Client: The target is a bacterial MobC family plasmid mobilization relaxosome protein: MRKTKQIKRKEVIYSIEEWEEIKRLAEIASLKTGTYIKRISLNGKINVIDLNEVTPVMNALRIIGNNINQIAKKANEINSIYAGDIEDLKENYEDICHTLNLFLSTLPSTAA

The starting minibinder is: SEEKRREAAQIIRLLKLSSKLYALGSKLRSRIEESGDDNKGPLARLVSNFEEDVEKIMRNIERVVKSIEEEQ

In silico complex, binder last:
């Protein structure tokens, strides 16, 4: 029982593109690739915003879209004097959806 | 960083657009309530429900804003 150090080994799978980028970053840092990976994983932060805080916004937005459709149907049953108001709701909703898509496109490519 | 600034600008715009959406709903509800139409009740209720759901999305967006600020 003369072992003085325990180690763990873990296989991590990367795409070819991901691996080439990691190698490039390690070379810029003047580190061997394995050393670079170890330092970044120990000192890095995971952006939790991508996974846990955006899904409720997306779900609420889907509900809002359904609500606008229900309003449009009921208003048209009564008369068309609200058509301008409904168009304003739809245009603003579409702007929200577009802005959310832009926000999502700026986040790291992580599974949702 | 520039990525984080772009994220913050877009999430702030989402909050601004959501506030505008709420205001548009309130304007529509006021127009419905000012009408003399006997059939206005169900439409007014749908718009009120919409306003409540917009408030929920605004609260959810505010949580995202706080998460970005804490990351800074």
């Amino acid at each position: 029982m003369r072992k003085t150090k325990q180690i763990k080994r873990k296989e991590v799978i990367y795409s070819i593109e991901e691996w080439e980028e990691i190698k490039r970053l390690a070379e810029i840092a003047s580190l061997k690739t394995g050393t670079y990976i170890k330092r970044i994983s120990l000192n890095g932060k995971i952006n939790v915003i991508d996974l846990n805080e955006v899904t409720p916004v997306m779900n609420a937005l889907r509900i809002i879209g359904n609500n606008i459709n229900q309003i449009a149907k009921k208003a048209n049953e009564i008369n068309s004097i609200y058509a301008g108001d409904i168009e304003d709701l739809k245009e603003n909703y579409e702007d929200i959806c577009h802005t959310l898509n832009l926000f999502l496109s700026t986040l790291p490519s992580t599974a949702a | 960083s520039e990525e984080k600034r772009r994220e913050a600008a877009q999430i702030i715009r989402l909050l601004k657009l959501s506030s505008k959406l709420y205001a548009l709903g309130s304007k529509l509800r006021s127009r419905i309530e000012e009408s003399g139409d006997d059939n206005k009740g169900p439409l007014a209720r749908l718009v009120s429900n919409f306003e409540e759901d917009v408030e929920k999305i605004m609260r959810n967006i505010e949580r995202v804003v706080k998460s970005i600020e804490e990351e800074q």

Where do they meet?

Consultant: The binder's two helices lie along a largely hydrophobic helical surface, including target I64, I71, L89, I96 and F103, edged by polar residues such as N67 and D85. Every structure and binding effect here is computed rather than measured. Swaps always refer to the binder, and each variant is compared with the template, the best design so far.

Client: E7 rests on target F103, D53 hydrogen-bonds to target N67, and I61 touches target V57. Do E7W, D53T and I61Q reduce affinity?

Consultant: No, predicted affinity seems steady, and the template stays. W7 reaches target I49, L107 and P108, but T53 loses the hydrogen bond and Q61 only grazes its partner. Gains and losses may cancel.

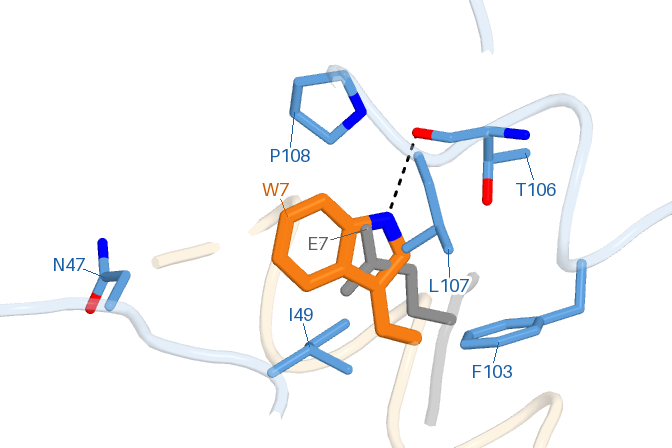
E7W near target I49, F103, L107 and P108, with the old side chain gray, the new one orange and target residues blue. Each close-up shows one of several predicted models, with close polar atoms joined by dashes; the text follows the consensus of the predictions, so the two can differ.

Client: L14 sits against target I96, T99 and L100, while R31 touches target Y82 and salt-bridges to D85. With L14M and R31Y, is binding tightened or loosened?

Consultant: Greatly loosened, by the look of the prediction, which finds no reliable arrangement. Tyrosine cannot keep the salt bridge, though neither swap is isolated.

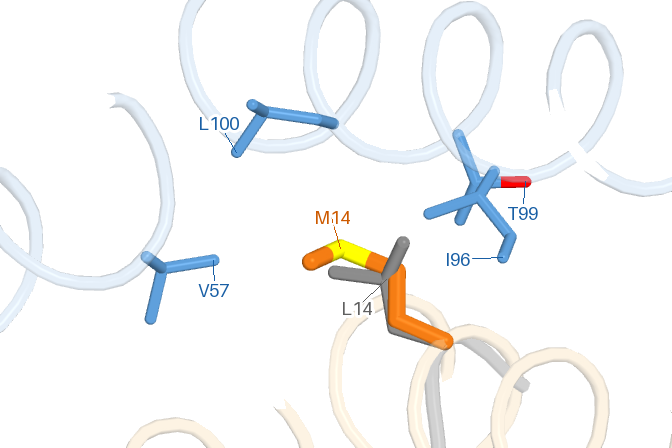
L14M beside target I96, T99 and L100.

Client: P42 and N49 skim target K74 and N67 respectively, and V54 meets target I64. Are P42E, N49S and V54R enhancing, neutral or detrimental?

Consultant: Strongly detrimental, as modelled, with no dependable complex. Arginine's charge may be unwelcome against isoleucine.

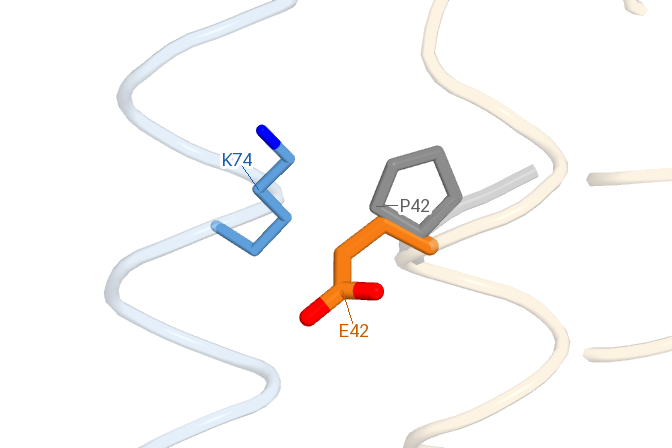
P42E beside target K74.

Client: L17 lies on target D95 and I96, its backbone bonding to N92, and I68 touches target I49. Do L17I and I68F compromise binding?

Consultant: Yes, predicted binding suffers. I17 keeps its packing without the hydrogen bond, and F68 merely brushes target F103. Both remain hydrophobic, so shape may be the problem.

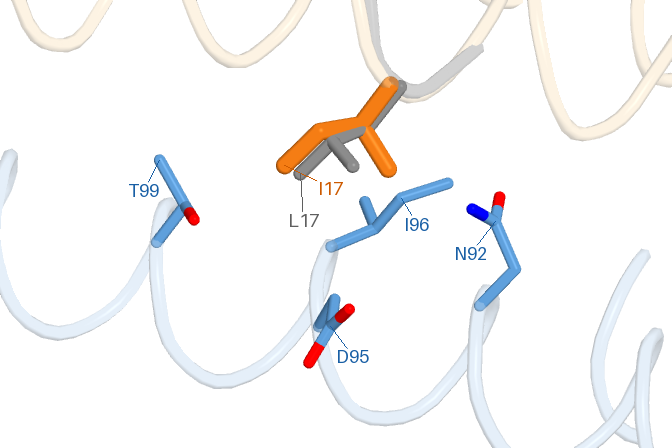
L17I among target N92, D95 and I96.

Client: V47 touches target I71. Does V47L reduce affinity when joined by L14Y, at the target's I96 patch, and R31V, at its D85?

Consultant: Yes, predicted affinity falls sharply, and no convincing pose emerges. Valine forfeits the salt bridge, and the larger replacements may crowd the interface.

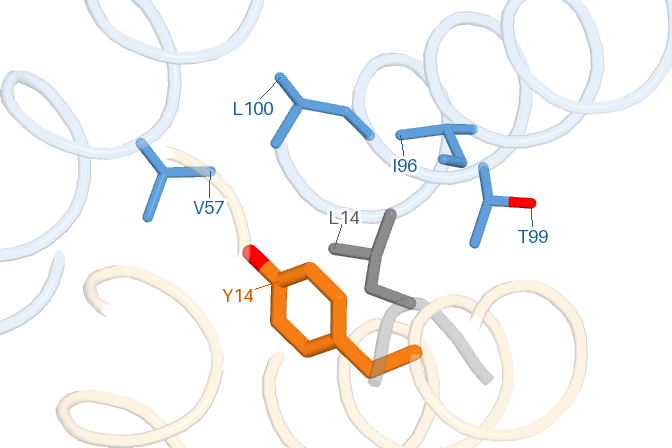
L14Y, laid onto the earlier design's pose, near target I96, T99 and L100.

Client: S18 grazes target I96, L43 nestles among target I71, K74, A75 and Y82, and V64 meets target E53. Do S18D, L43Q and V64A tighten or loosen binding?

Consultant: They appear to loosen it greatly, leaving the modelled placement uncertain. Aspartate and glutamine would both need to shed water against greasy surfaces, a plausible cost.

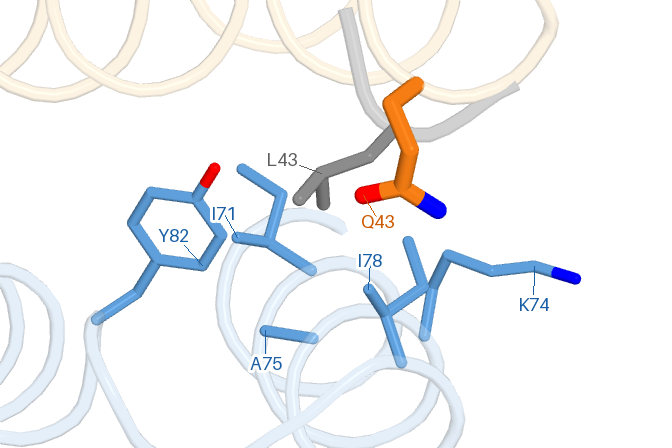
L43Q, laid onto the earlier design's pose, near target I71, K74, A75 and Y82.

Client: R6 has no steady partner, N39 skims target I78, and F50 spans target I64, N67, I68, I71 and L89. How would you classify R6G, N39F and F50A?

Consultant: Severely detrimental in the prediction, with no trustworthy pose. Alanine probably leaves a central cavity, and glycine may weaken the first helix.

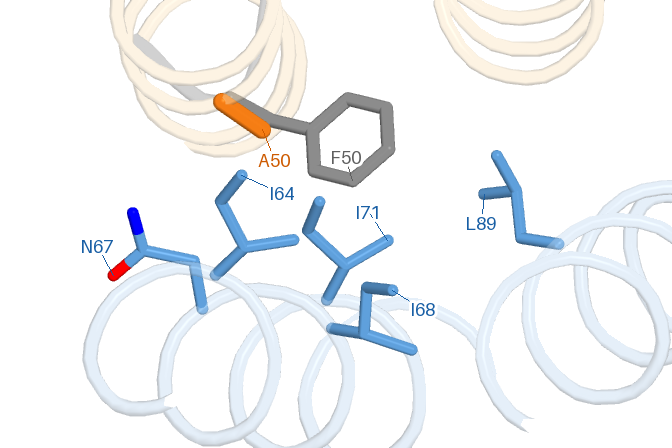
F50A facing target I64, N67, I68, I71 and L89.

Client: V54 rests on target I64, and R63 has no regular contact. Do V54F and R63Y compromise binding?

Consultant: Yes, heavily, as computed. Y63 reaches target E53, but F54 hardly touches I64, and binder L14, F50 and I57 each lose some packing. The ring at 54 may wedge the helices apart.

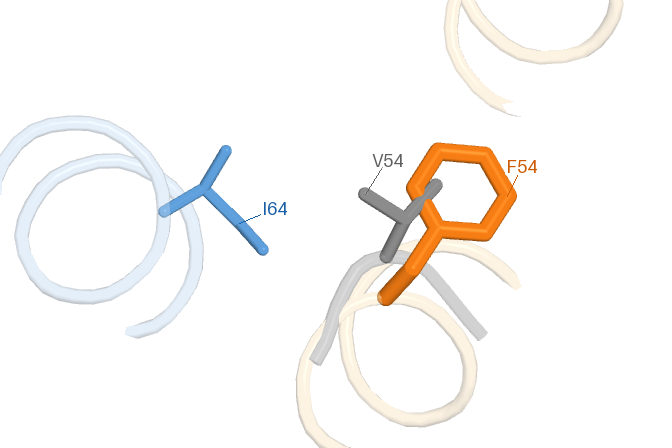
V54F beside target I64.

Client: L46 covers target Q70, I71 and K74, D53 bonds to target N67, and V64 touches target E53. Do L46P, D53N and V64A reduce affinity?

Consultant: Yes, expected affinity drops steeply. N53 keeps the hydrogen bond, but P46 retains only target I71 and A64 loses contact. Proline probably disrupts the helix too.

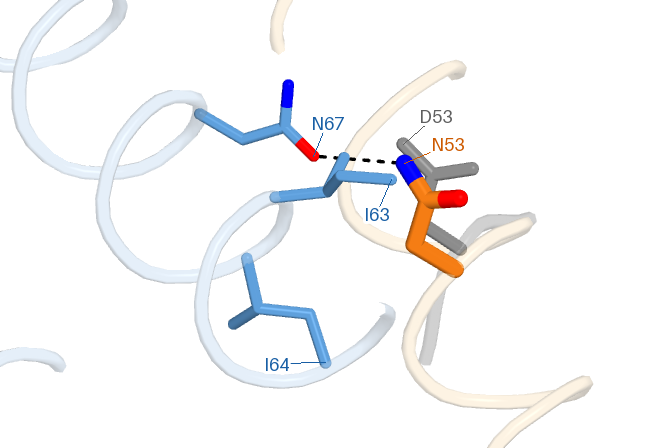
D53N near target I63, I64 and N67.

Client: L14 lies on the target's I96 patch, and I68 on its I49. With L14D and I68V, is binding tightened or loosened?

Consultant: Much loosened, it seems, with no credible modelled complex. Burying aspartate's charge is the likelier difficulty.

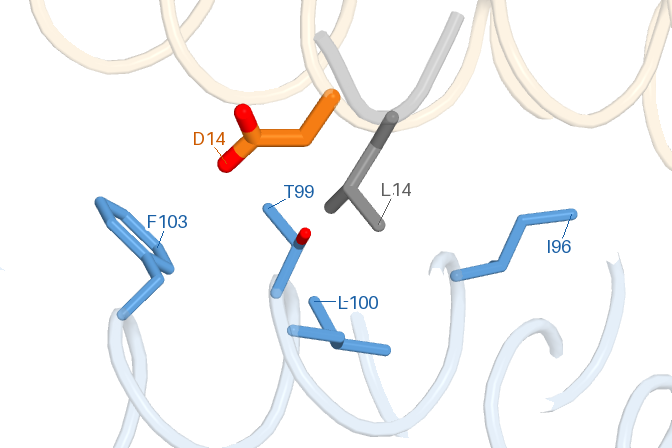
L14D near target I96, T99, L100 and F103.

Client: R31 pairs with target D85, and V47 touches target I71. Are R31K and V47I enhancing, neutral or detrimental?

Consultant: Detrimental, by prediction. Yet K31 keeps the salt bridge and adds a hydrogen bond to the backbone of target I81, while I47 still meets I71. The contacts don't explain the decline.

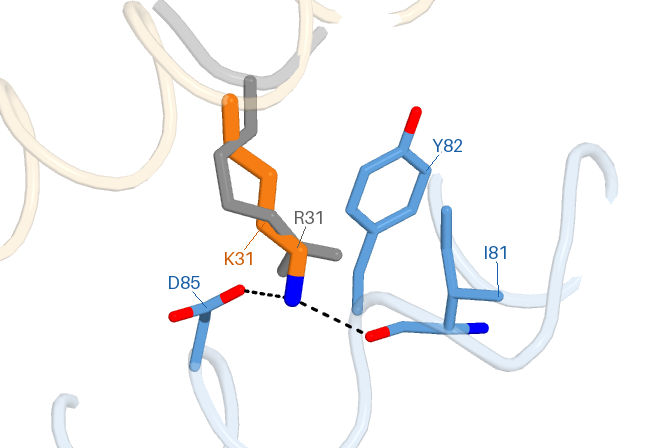
R31K with target I81, Y82 and D85.

Client: Neither K4 nor R6 has a steady target contact. Do K4L and R6A compromise binding?

Consultant: No, they are a predicted improvement, and this becomes the template. L4 meets target N47, and A6 brushes target T106. Those contacts are modest, so removing positive charge or favoring the helix may contribute.

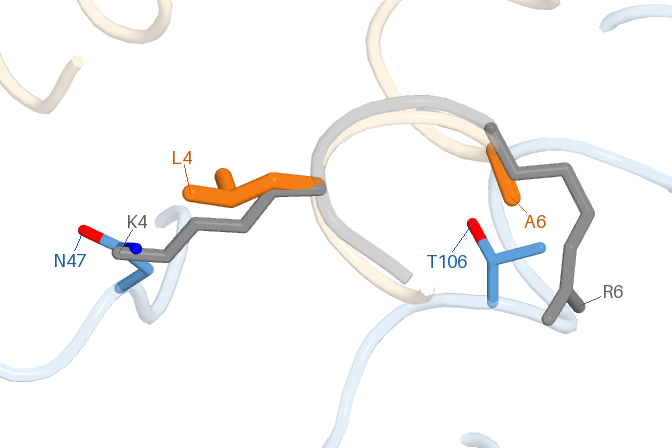
K4L and R6A near target N47 and T106.

Client: I32 touches target Y82, L46 covers target Q70, I71 and K74, and N60 meets target P56 and V57, bonding to the proline's backbone. Do I32V, L46M and N60A reduce affinity?

Consultant: No, computed affinity holds, and the template is unchanged. V32 and M46 keep the same partners, while A60 loses the hydrogen bond and most packing. That bond seems dispensable.

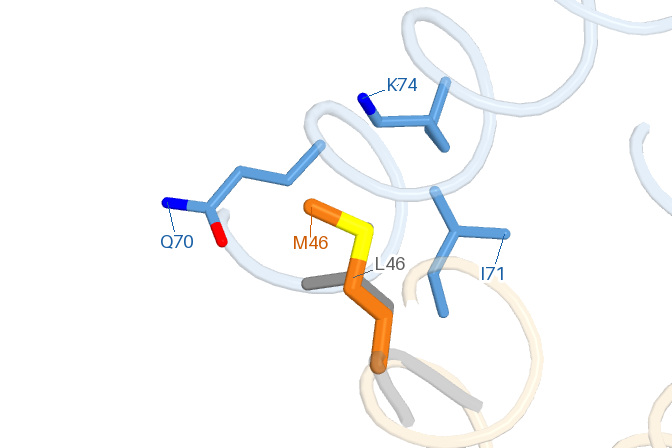
L46M against target Q70, I71 and K74.

Client: L21 contacts target L89, N92 and I96, V47 meets target I71, and F50 fills the center beside target I64 and I68. Do L21Y, V47T and F50L tighten or loosen binding?

Consultant: They loosen it greatly, judging by a prediction with no settled pose. Tyrosine and threonine bring hydroxyls into greasy surroundings, which may be costly.

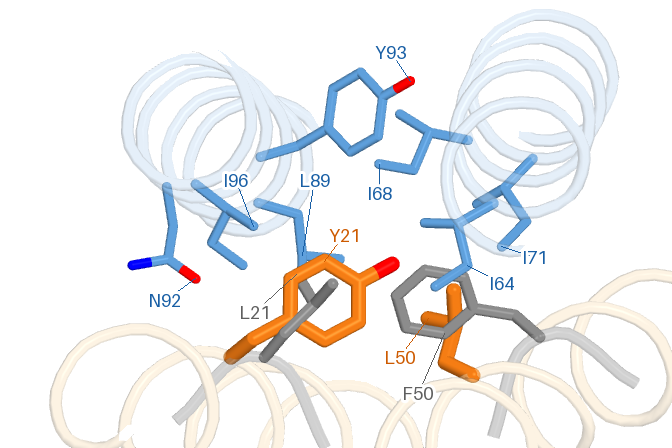
L21Y and F50L among target I64, I68, I71, L89, N92 and I96.

Client: K20 leans on target N92, and L46 on target Q70, I71 and K74. How do K20Y and L46H classify?

Consultant: As strongly detrimental to predicted affinity. Y20 scarcely reaches its partner, and H46 loses target I71. Histidine is probably a poorer cover for isoleucine than leucine or methionine.

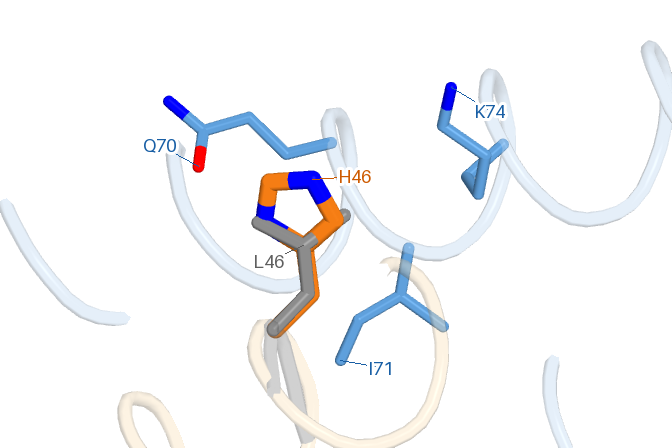
L46H near target Q70, I71 and K74.

Client: Q10 touches target L102 and F103, F50 occupies the central patch, and N60 bonds to target P56. Do Q10Y, F50L and N60L compromise binding?

Consultant: No, modelled binding improves, making this the template. Y10 extends its packing to target T99 and T106, L50 keeps all of phenylalanine's partners, and L60 lies on target P56 and V57. Broader nonpolar coverage may help, though no swap earns sole credit. F50L alone seems unlikely to explain the earlier setback.

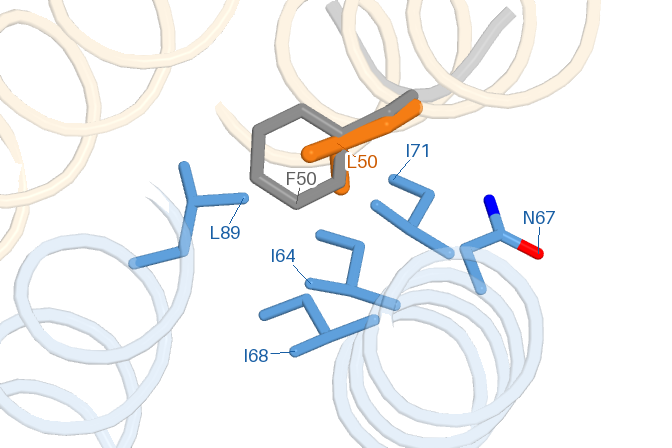
F50L among target I64, N67, I68, I71 and L89.

Client: L14 still meets target I96, T99 and L100, and S35 skims target Y82. Do L14M and S35V reduce affinity?

Consultant: No, predicted affinity seems level, so the template stands. M14 gives up target I96, and V35 remains peripheral. Tolerance of methionine casts suspicion on R31Y in the earlier pairing, although the template differed.

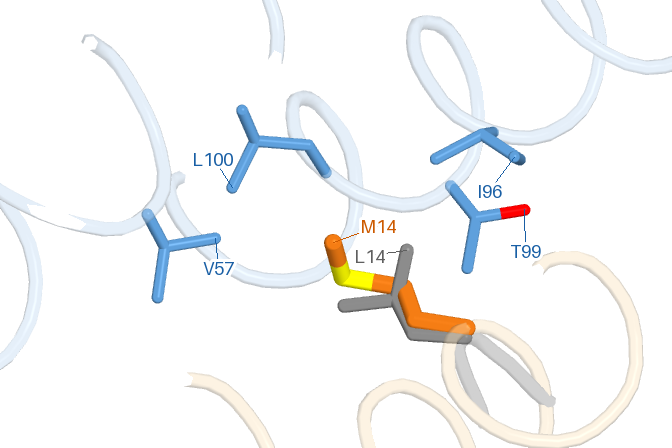
L14M near target I96, T99 and L100.

Client: With L14A at that same patch, and N39D where asparagine grazes target I78, is binding tightened or loosened?

Consultant: Seemingly neither, as computed, and the template remains. A14 keeps only target L100, and D39 stays marginal. Position 14 apparently needs little bulk in this template.

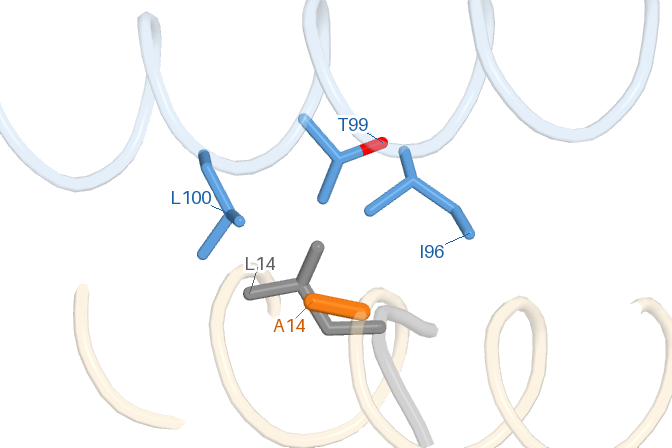
L14A facing target I96, T99 and L100.

Client: R13 touches target T99, L21 meets target L89, N92 and I96, and L50 holds the center. Are R13I, L21F and L50M enhancing, neutral or detrimental?

Consultant: Highly detrimental, the prediction says. I13 keeps its partner and F21 adds target I64, I68 and Y93, but M50 loses target I68, and binder P42, V54 and I61 lose packing. The ring may displace its neighbors, so extra contacts need not mean a better fit.

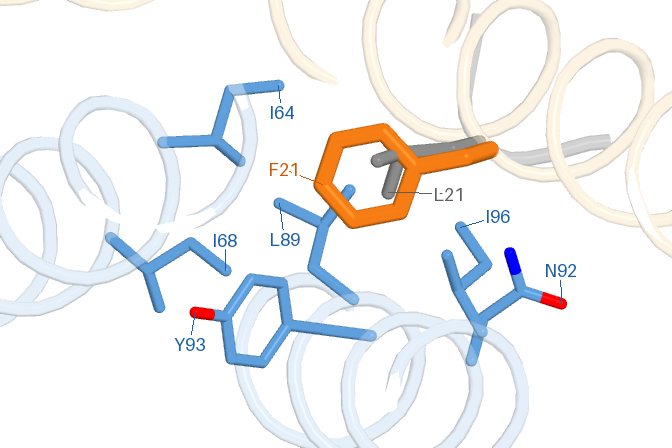
L21F among target I64, I68, L89, N92, Y93 and I96.

Client: Which design comes out best?

Consultant: The one carrying K4L, R6A, Q10Y, F50L and N60L, with a confidently modelled interface and far better predicted binding than the start: SEELRAEAAYIIRLLKLSSKLYALGSKLRSRIEESGDDNKGPLARLVSNLEEDVEKIMRLIERVVKSIEEEQ

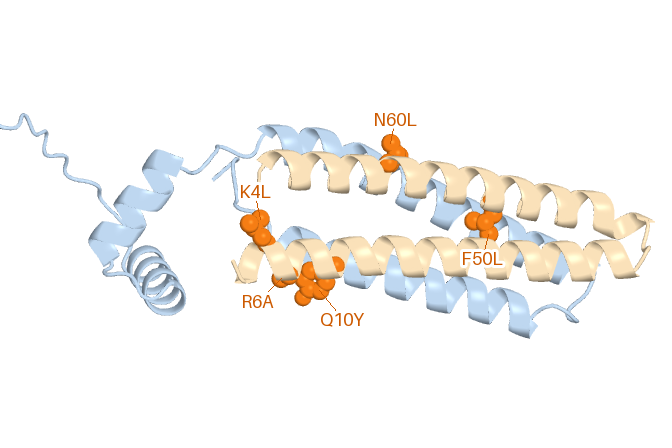
The final complex, target pale blue and binder pale orange, with side chains that differ from the start as orange spheres.

Client: What does this target want from a binder?

Consultant: The predictions favor a closely fitted hydrophobic core: binder L17 and L21 over target I96, L43, L46 and V47 around target I71, and L50 and V54 against target I64. Methionine is tolerated at 46, and methionine or alanine at 14. Toward the ends, they favor Y10 by target F103, L60 by target P56, and uncharged residues at 4 and 6, with R31 retained opposite target D85.

Since the swaps come in groups, the warnings are inferences: avoid charged or polar groups in the core, rings at 21 or 54, alanine at 50, and proline within a helix.